The target is a bacterial Xre family protein, the antitoxin component of a toxin-antitoxin system.

Target sequence: MIKSELLRKKIDESGYKQSFIAKSIELTPCGLRLKISNKNEFKASEIMKLSELLSISKEERDLIFFD

Starting nanobody sequence: QVQLQESGGGLVQAGGSLRLSCAASGTIYNINFMGWYRQAPGKERELVAGILSDGGTGYADSVKGRFTISRDNAKNTVYLQMNSLKPEDTAVYYCAVVQRSRSNPRGFDAYWGQGTQVTVSS

Computed backbone of the complex, before any changes:
């Protein structure tokens, strides 16, 4: 389970629209929404693409995506 | 470039409290993450708590509700208040500070404290 509130804050501060983020990591907007809400799990490749897009460091990834 | 000074560890009875401090000094311009990891004997280092670049805080499930992370931005200092300590919390606690690399704008530089021992007796 990811820390959805921390990820949402990263997305909000990026200024990117959620549809753009979804396309950038090869998801539909609905698919991304479900993963952000812990309804589906992120794949490792999606986490890495998100980190590059949103400038998320390894330490921030540890906190947001892994427990 | 960045130096970390940790303090506040020690020996405490179960149910007790300790407060760890970590002051960062040197060339600081773009802090991305400040937090605490810990490593018990024979175990891998694990994340305990962190403050992200946007100010959000998070905790490992094992410490949630008992530990509180905070920072003083004027002093570049991060604190870990540890309450209701259990013998299972016994470990060396390491401060971690991450900032954006000046030489690689897509990269990060991570700095680690020397570690401070926390021992919780039963």
């Amino acid at each position: 389970m990811i820390k959805s509130e921390l990820l949402r804050k990263k997305i909000d501060e990026s200024g990117y629209k959620q549809s753009f983020i979804a396309k950038s990591i090869e998801l539909t907007p609905c698919g991304l929404r479900l993963k952000i809400s812990n309804k589906n799990e992120f794949k490792a490749s999606e986490i890495m693409k998100l980190s590059e897009l949103l400038s998320i460091s390894k330490e921030e990834r540890d906190l947001i995506f892994f427990d | 470039q960045v130096q970390l000074q940790e303090s506040g560890g020690g020996l405490v009875q179960a149910g007790g409290s300790l407060r760890l401090s970590c002051a960062a000094s040197g060339t600081i311009y773009n802090i991305n993450f400040m937090g605490w990891y810990r490593q018990a004997p024979g175990k891998e280092r694990e994340l305990v708590a962190g403050i992200l670049s946007d100010g959000g805080t998070g905790y490992a499930d094992s410490v949630k509700g008992r530990f509180t992370i905070s920072r003083d931005n004027a002093k570049n200092t991060v604190y870990l208040q540890m309450n209701s300590l259990k013998p299972e919390d016994t470990a060396v606690y390491y401060c971690a500070v991450v900032q954006r690399s000046r030489s690689n704008p897509r990269g990060f530089d991570a700095y680690w404290g020397q570690g401070t021992q926390v021992t919780v007796s039963s």

All structures and binding outcomes here are predictions, with no measured affinities behind them.

What does F108->Y in the nanobody's CDR3 do?

Predicted binding is reduced. F108 rests against target I56 and S57, whereas tyrosine leaves I56, lies against S55 and S57, and hydrogen-bonds to the S55 backbone. The new bond apparently does not repay the losses, which include the hydrogen bond from binder S53 to target K10. The starting design remains the running best.

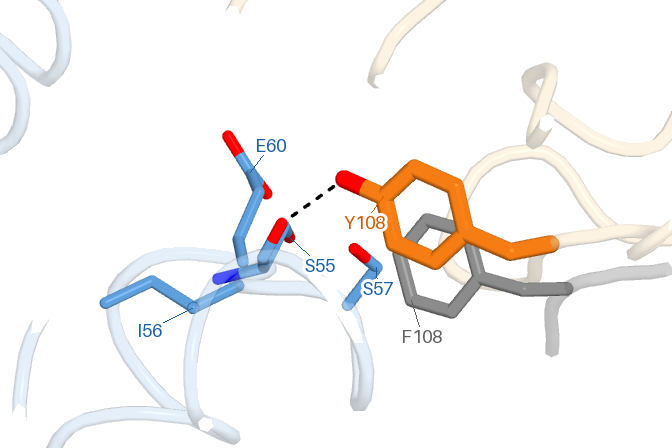
F108->Y beside target S55, I56, S57 and E60, with the old side chain gray, the new one orange and target residues blue. Throughout, dashed lines are the polar contacts of just the one model drawn; the text goes by what most predictions agree on, which may be fewer bonds.

How does F108->G fare at the same position?

It is strongly disfavored by the calculation, which finds no reliable placement for the nanobody. Glycine has no side chain to cover target I56 and S57, so the loss of the ring's packing is a likely cause.

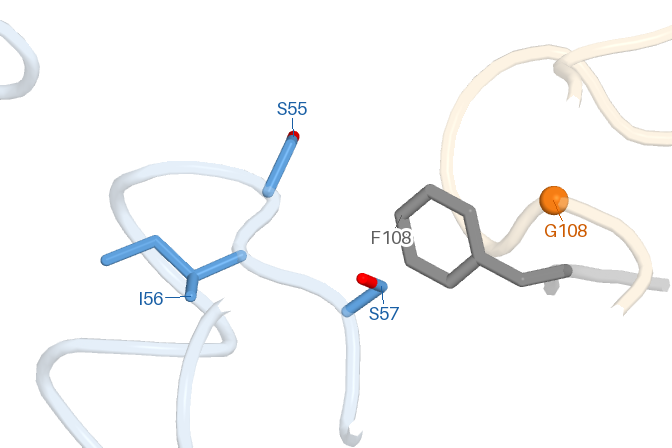
F108->G with target S55, I56 and S57.

What happens with G58->L in CDR2?

Predicted affinity decreases sharply. Binder G58 only grazes target L6 and L63, and the leucine design yields no dependable complex. Although another leucine would suit those neighbors chemically, there may be no room for it.

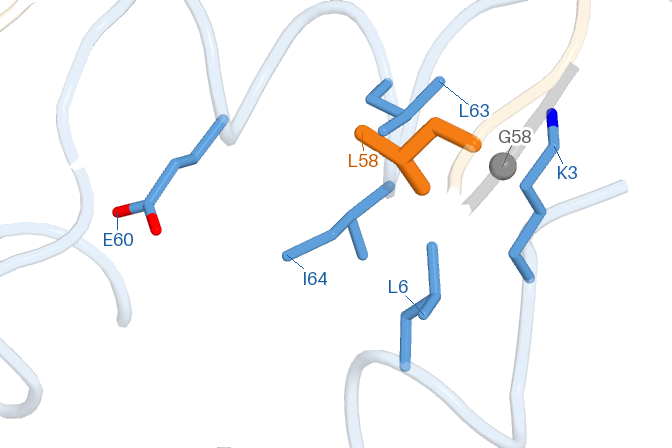
G58->L laid onto the earlier design's pose, near target K3, L6, E60, L63 and I64.

What is the effect of F33->S in CDR1?

This substitution is predicted to diminish binding greatly. The F33 ring lies against target E59 and E60, and with serine the binding geometry becomes uncertain. Glutamates have nonpolar stems beneath their charged tips, which a broad ring probably covers much better than a small polar group.

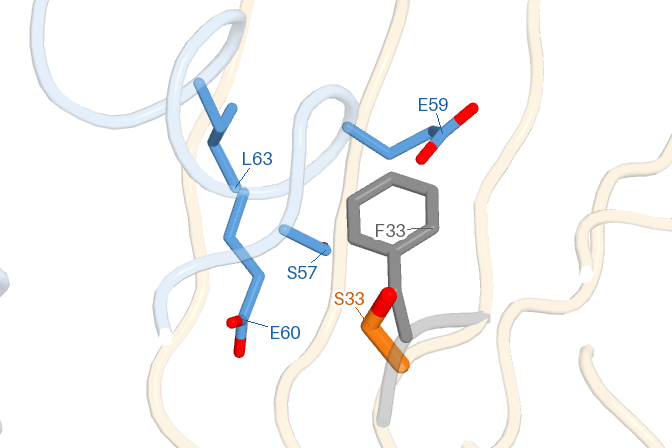
F33->S overlaid on the earlier design's pose, with target S57, E59, E60 and L63.

How does the calculation treat G56->F in CDR2?

It disfavors the design heavily. Binder G56 lightly brushes target L6 and K9, and the phenylalanine design has no trustworthy bound structure to inspect. A large ring may keep this part of the loop from approaching the target.

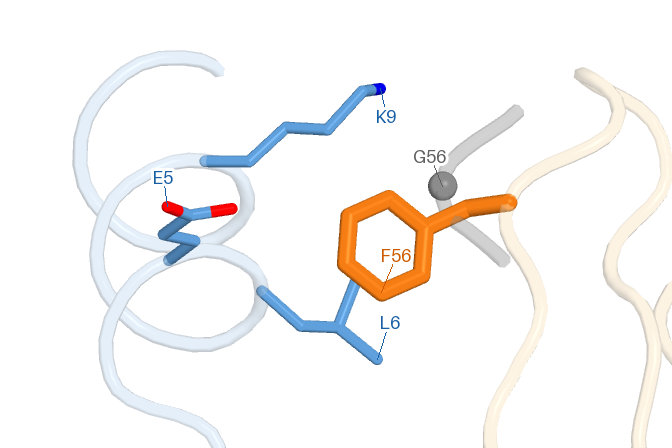
G56->F near target E5, L6 and K9.

What comes of D54->Q, also in CDR2?

Predicted binding is essentially unchanged, and the starting design stays the running best. D54 sits against target K9, K10 and E13, with a backbone hydrogen bond to K9, while glutamine only skims K9 and E13. Binder S53 trades its hydrogen bonds with target K10 and E60 for bonding to E13, and binder F108 gains contact with target S55, so gains may offset losses.

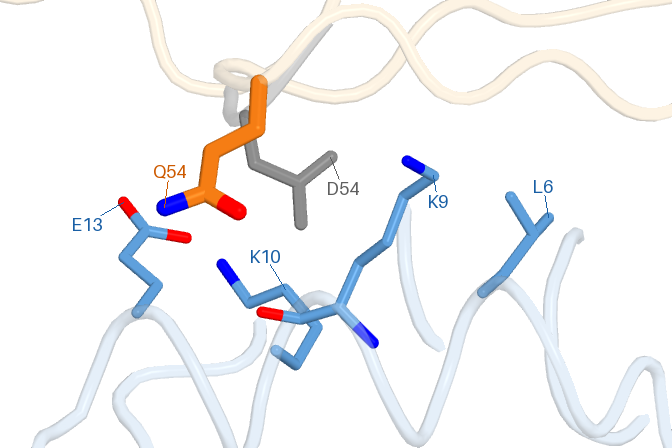
D54->Q with target L6, K9, K10 and E13.

What does L52->I do in CDR2?

Predicted affinity increases, and this design becomes the running best. Leucine contacts target L6, K10, E60, L63 and I64. Isoleucine keeps only L6, K10 and E60, while binder S53 gains a hydrogen bond to target E13. Branching closer to the backbone may settle the loop more favorably, though the contacts alone do not clearly explain the gain.

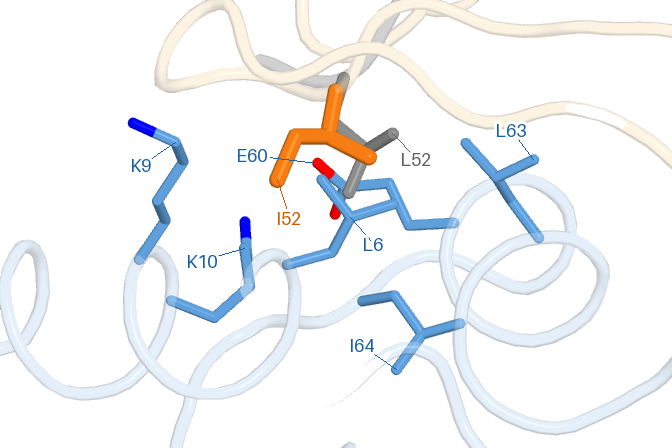
L52->I among target L6, K9, K10, E60, L63 and I64.

With I52 carried forward, how does G58->V fare?

Predicted binding is greatly reduced. The CDR2 glycine is just within reach of target K3, L6 and L63, and valine leaves the nanobody without a convincing docked position. Since valine is smaller than leucine, the space here seems tight even for a modest side chain.

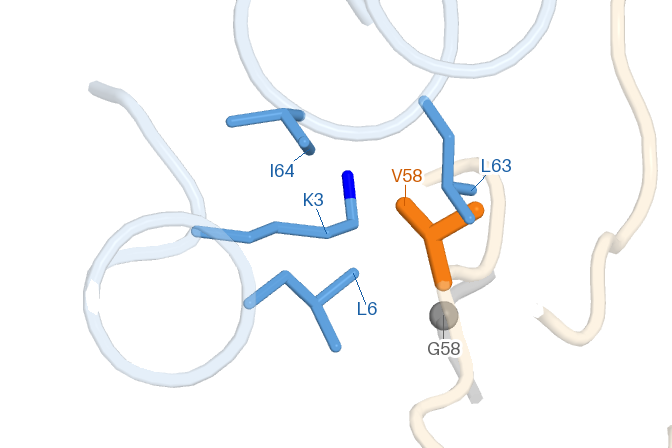
G58->V laid onto the earlier design's pose, beside target K3, L6, L63 and I64.

What about G56->E in the same loop?

The design is strongly disfavored by the calculation. Glycine makes faint contact with target L6 and K9, and although glutamate could in principle pair with that lysine, no reliable complex emerges. An acid and an aromatic ring fare alike here, suggesting a need for glycine's small size or backbone freedom.

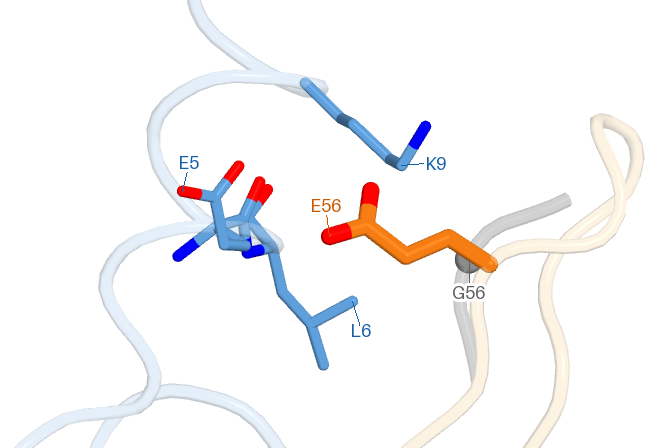
G56->E superimposed on the earlier design's pose, near target E5, L6 and K9.

What follows from N32->K in CDR1?

Predicted affinity decreases. N32 hydrogen-bonds to target S57 and E60, whereas lysine gives up those bonds and brings a positive charge near target K10. Binder I52 and S53 also lose contacts with K10, and S53 loses its backbone hydrogen bond to target E60. Repulsion may add to the cost of disturbing this polar network.

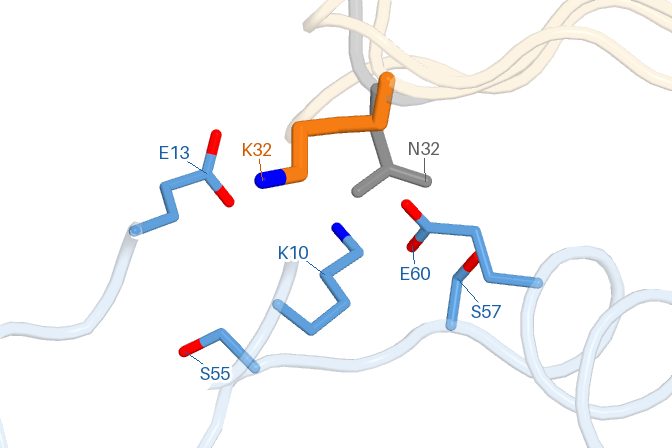
N32->K with target K10, E13, S55, S57 and E60.

How does T57->L in CDR2 turn out?

Predicted binding stays about level, so the substitution is not kept. Threonine and leucine each make only glancing contact with target L6. Unlike the flanking glycine positions, this one accepts a bulky residue, perhaps because its side chain points away from the interface.

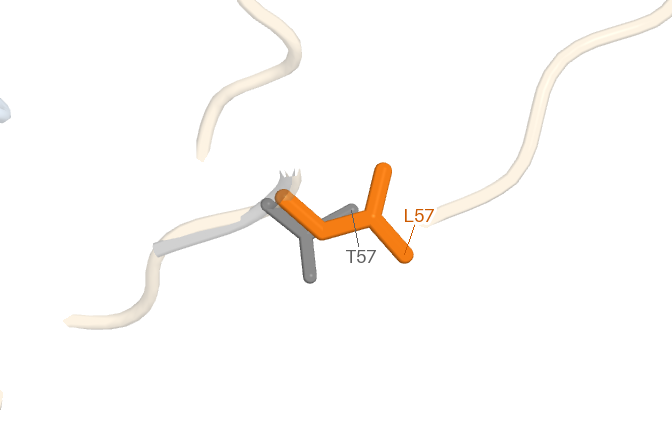
T57->L, with no target residue close enough to be drawn.

What does N32->R do in CDR1?

It is predicted to diminish binding. Arginine forms a salt bridge with target E60 and a hydrogen bond to the target S55 backbone, but loses asparagine's bond to S57 and sits near the like charge of K10. Binder I52 comes away from target K10 and E60, and binder S53 stops bonding to K10. The salt bridge seems not to cover the damage to its neighbors.

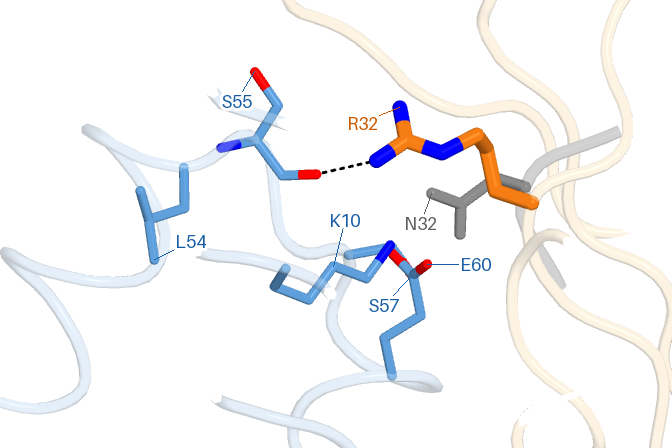
N32->R beside target K10, L54, S55, S57 and E60.

What is the result of G58->K in CDR2?

Predicted affinity falls steeply. Where glycine lightly meets target K3, L6 and L63, lysine gives no credible bound arrangement. A flexible, charged side chain shares the fate of leucine and valine, which points to crowding more than to any particular chemistry.

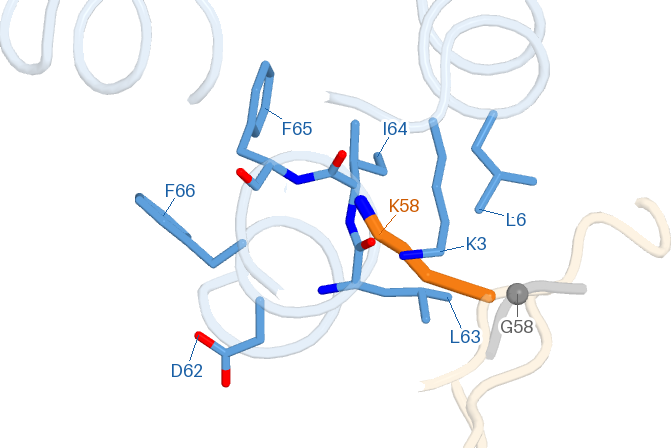
G58->K laid onto the earlier design's pose, with target K3, L6, D62, L63, I64, F65 and F66.

How does D54->E in CDR2 affect the design?

Predicted binding is improved, and the running best now carries L52->I + D54->E. In the I52 design, aspartate rests on target K9 and lies near the like charge of E13. The longer glutamate lies against K9, K10 and E13 and forms a salt bridge with K10. This apparently outweighs its nearness to the acidic target E60 and the loss of binder S53's hydrogen bond to E13. Glutamine, similar in length but neutral, brought no gain, so reach and charge may both matter, although that design still had L52.

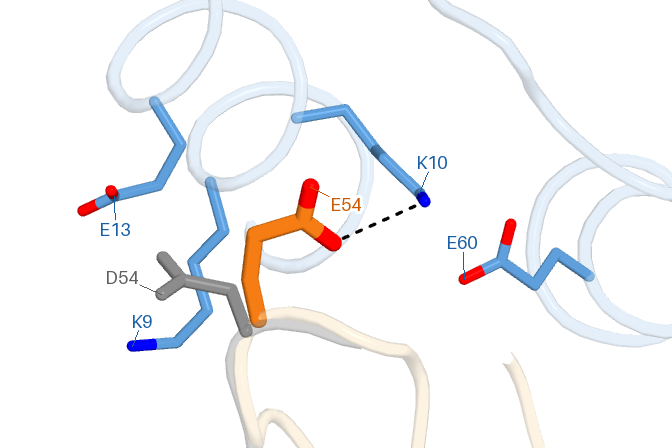
D54->E with target K9, K10, E13 and E60.

What does G58->V do with both I52 and E54 in place?

It is again heavily disfavored by the calculation. Glycine still just brushes target K3, L6 and L63, and the valine design cannot be placed with any certainty. The change at binder position 54 does not appear to open any room here.

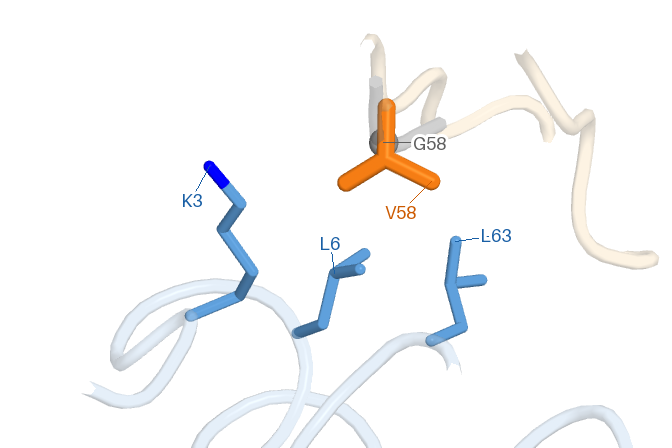
G58->V near target K3, L6 and L63.

How does A110->D in CDR3 fare?

Predicted affinity hardly moves, and the running best keeps its alanine. A110 scarcely reaches target E59, and aspartate puts a negative charge near that glutamate. The like charges carry no evident cost, possibly because water screens them at the rim of the interface.

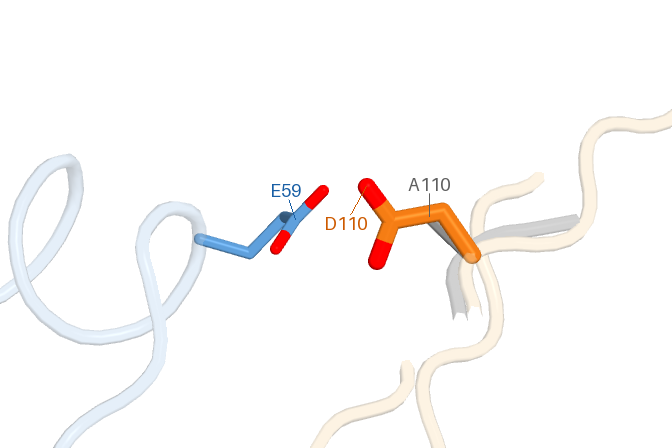
A110->D beside target E59.

What happens with N32->S in CDR1?

Predicted binding is reduced. The shorter serine loses asparagine's hydrogen bonds to target S57 and E60 and only grazes E60. Binder S53 also loses its bonding to E60, and a new salt bridge from binder R106 to target E52 does not appear to compensate. Together with lysine and arginine, this suggests that asparagine's length and amide group suit the span between target S57 and E60.

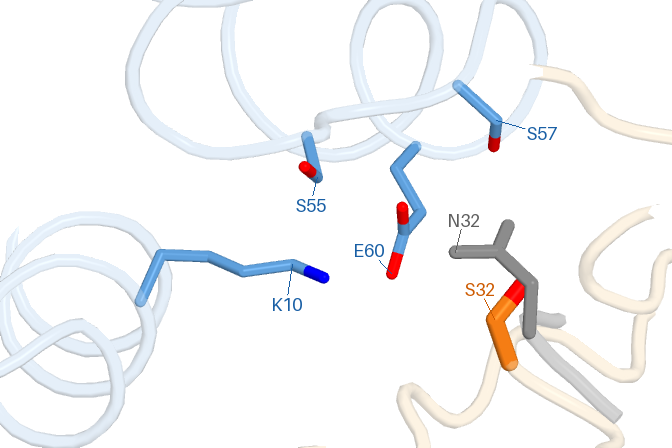
N32->S with target K10, S55, S57 and E60.

Which design is best overall?

It is L52->I + D54->E, which the calculation favors by a wide margin over the starting nanobody and whose interface is predicted with confidence.

Final sequence: QVQLQESGGGLVQAGGSLRLSCAASGTIYNINFMGWYRQAPGKERELVAGIISEGGTGYADSVKGRFTISRDNAKNTVYLQMNSLKPEDTAVYYCAVVQRSRSNPRGFDAYWGQGTQVTVSS

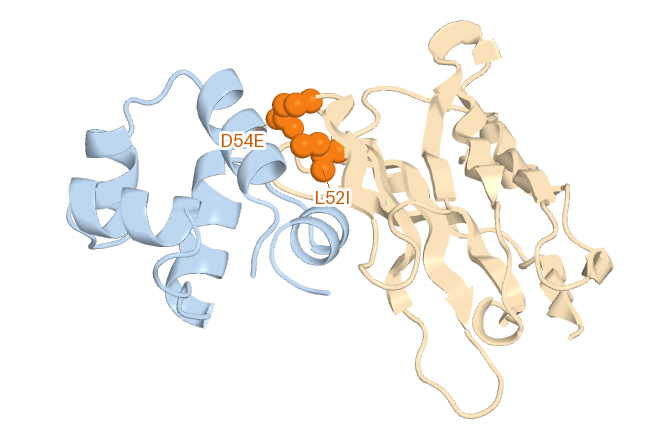
The whole final complex, with the target pale blue, the binder pale orange and the side chains of L52->I + D54->E as orange spheres.

What does this target want from a binder?

The predictions favor a polar network around target K10 and E60. Binder N32 hydrogen-bonds to target S57 and E60, binder S53 bonds to K10 and E60, and a glutamate at binder position 54 pairs with K10. Around this network they favor nonpolar packing, with isoleucine at 52 against target L6, K10 and E60, phenylalanine at 33 over target E59 and E60, and phenylalanine at 108 along target S55, I56 and S57.

Other modelled contacts come from binder residues that, like S53, are never varied, so their preferences are unknown. Y37 bonds to target D62, L47 lies against target D62 and L63, V98 meets target E59, and Y59 and D61 make backbone hydrogen bonds with target K3 and D67, respectively.

The predictions argue most strongly against replacing binder G56 or G58, slight as their contacts look, and against removing the rings at 33 and 108. They also disfavor tyrosine at 108 and lysine, arginine or serine at 32, even where a new hydrogen bond or salt bridge appears. Leucine at 57 and aspartate at 110 are tolerated but bring no predicted gain.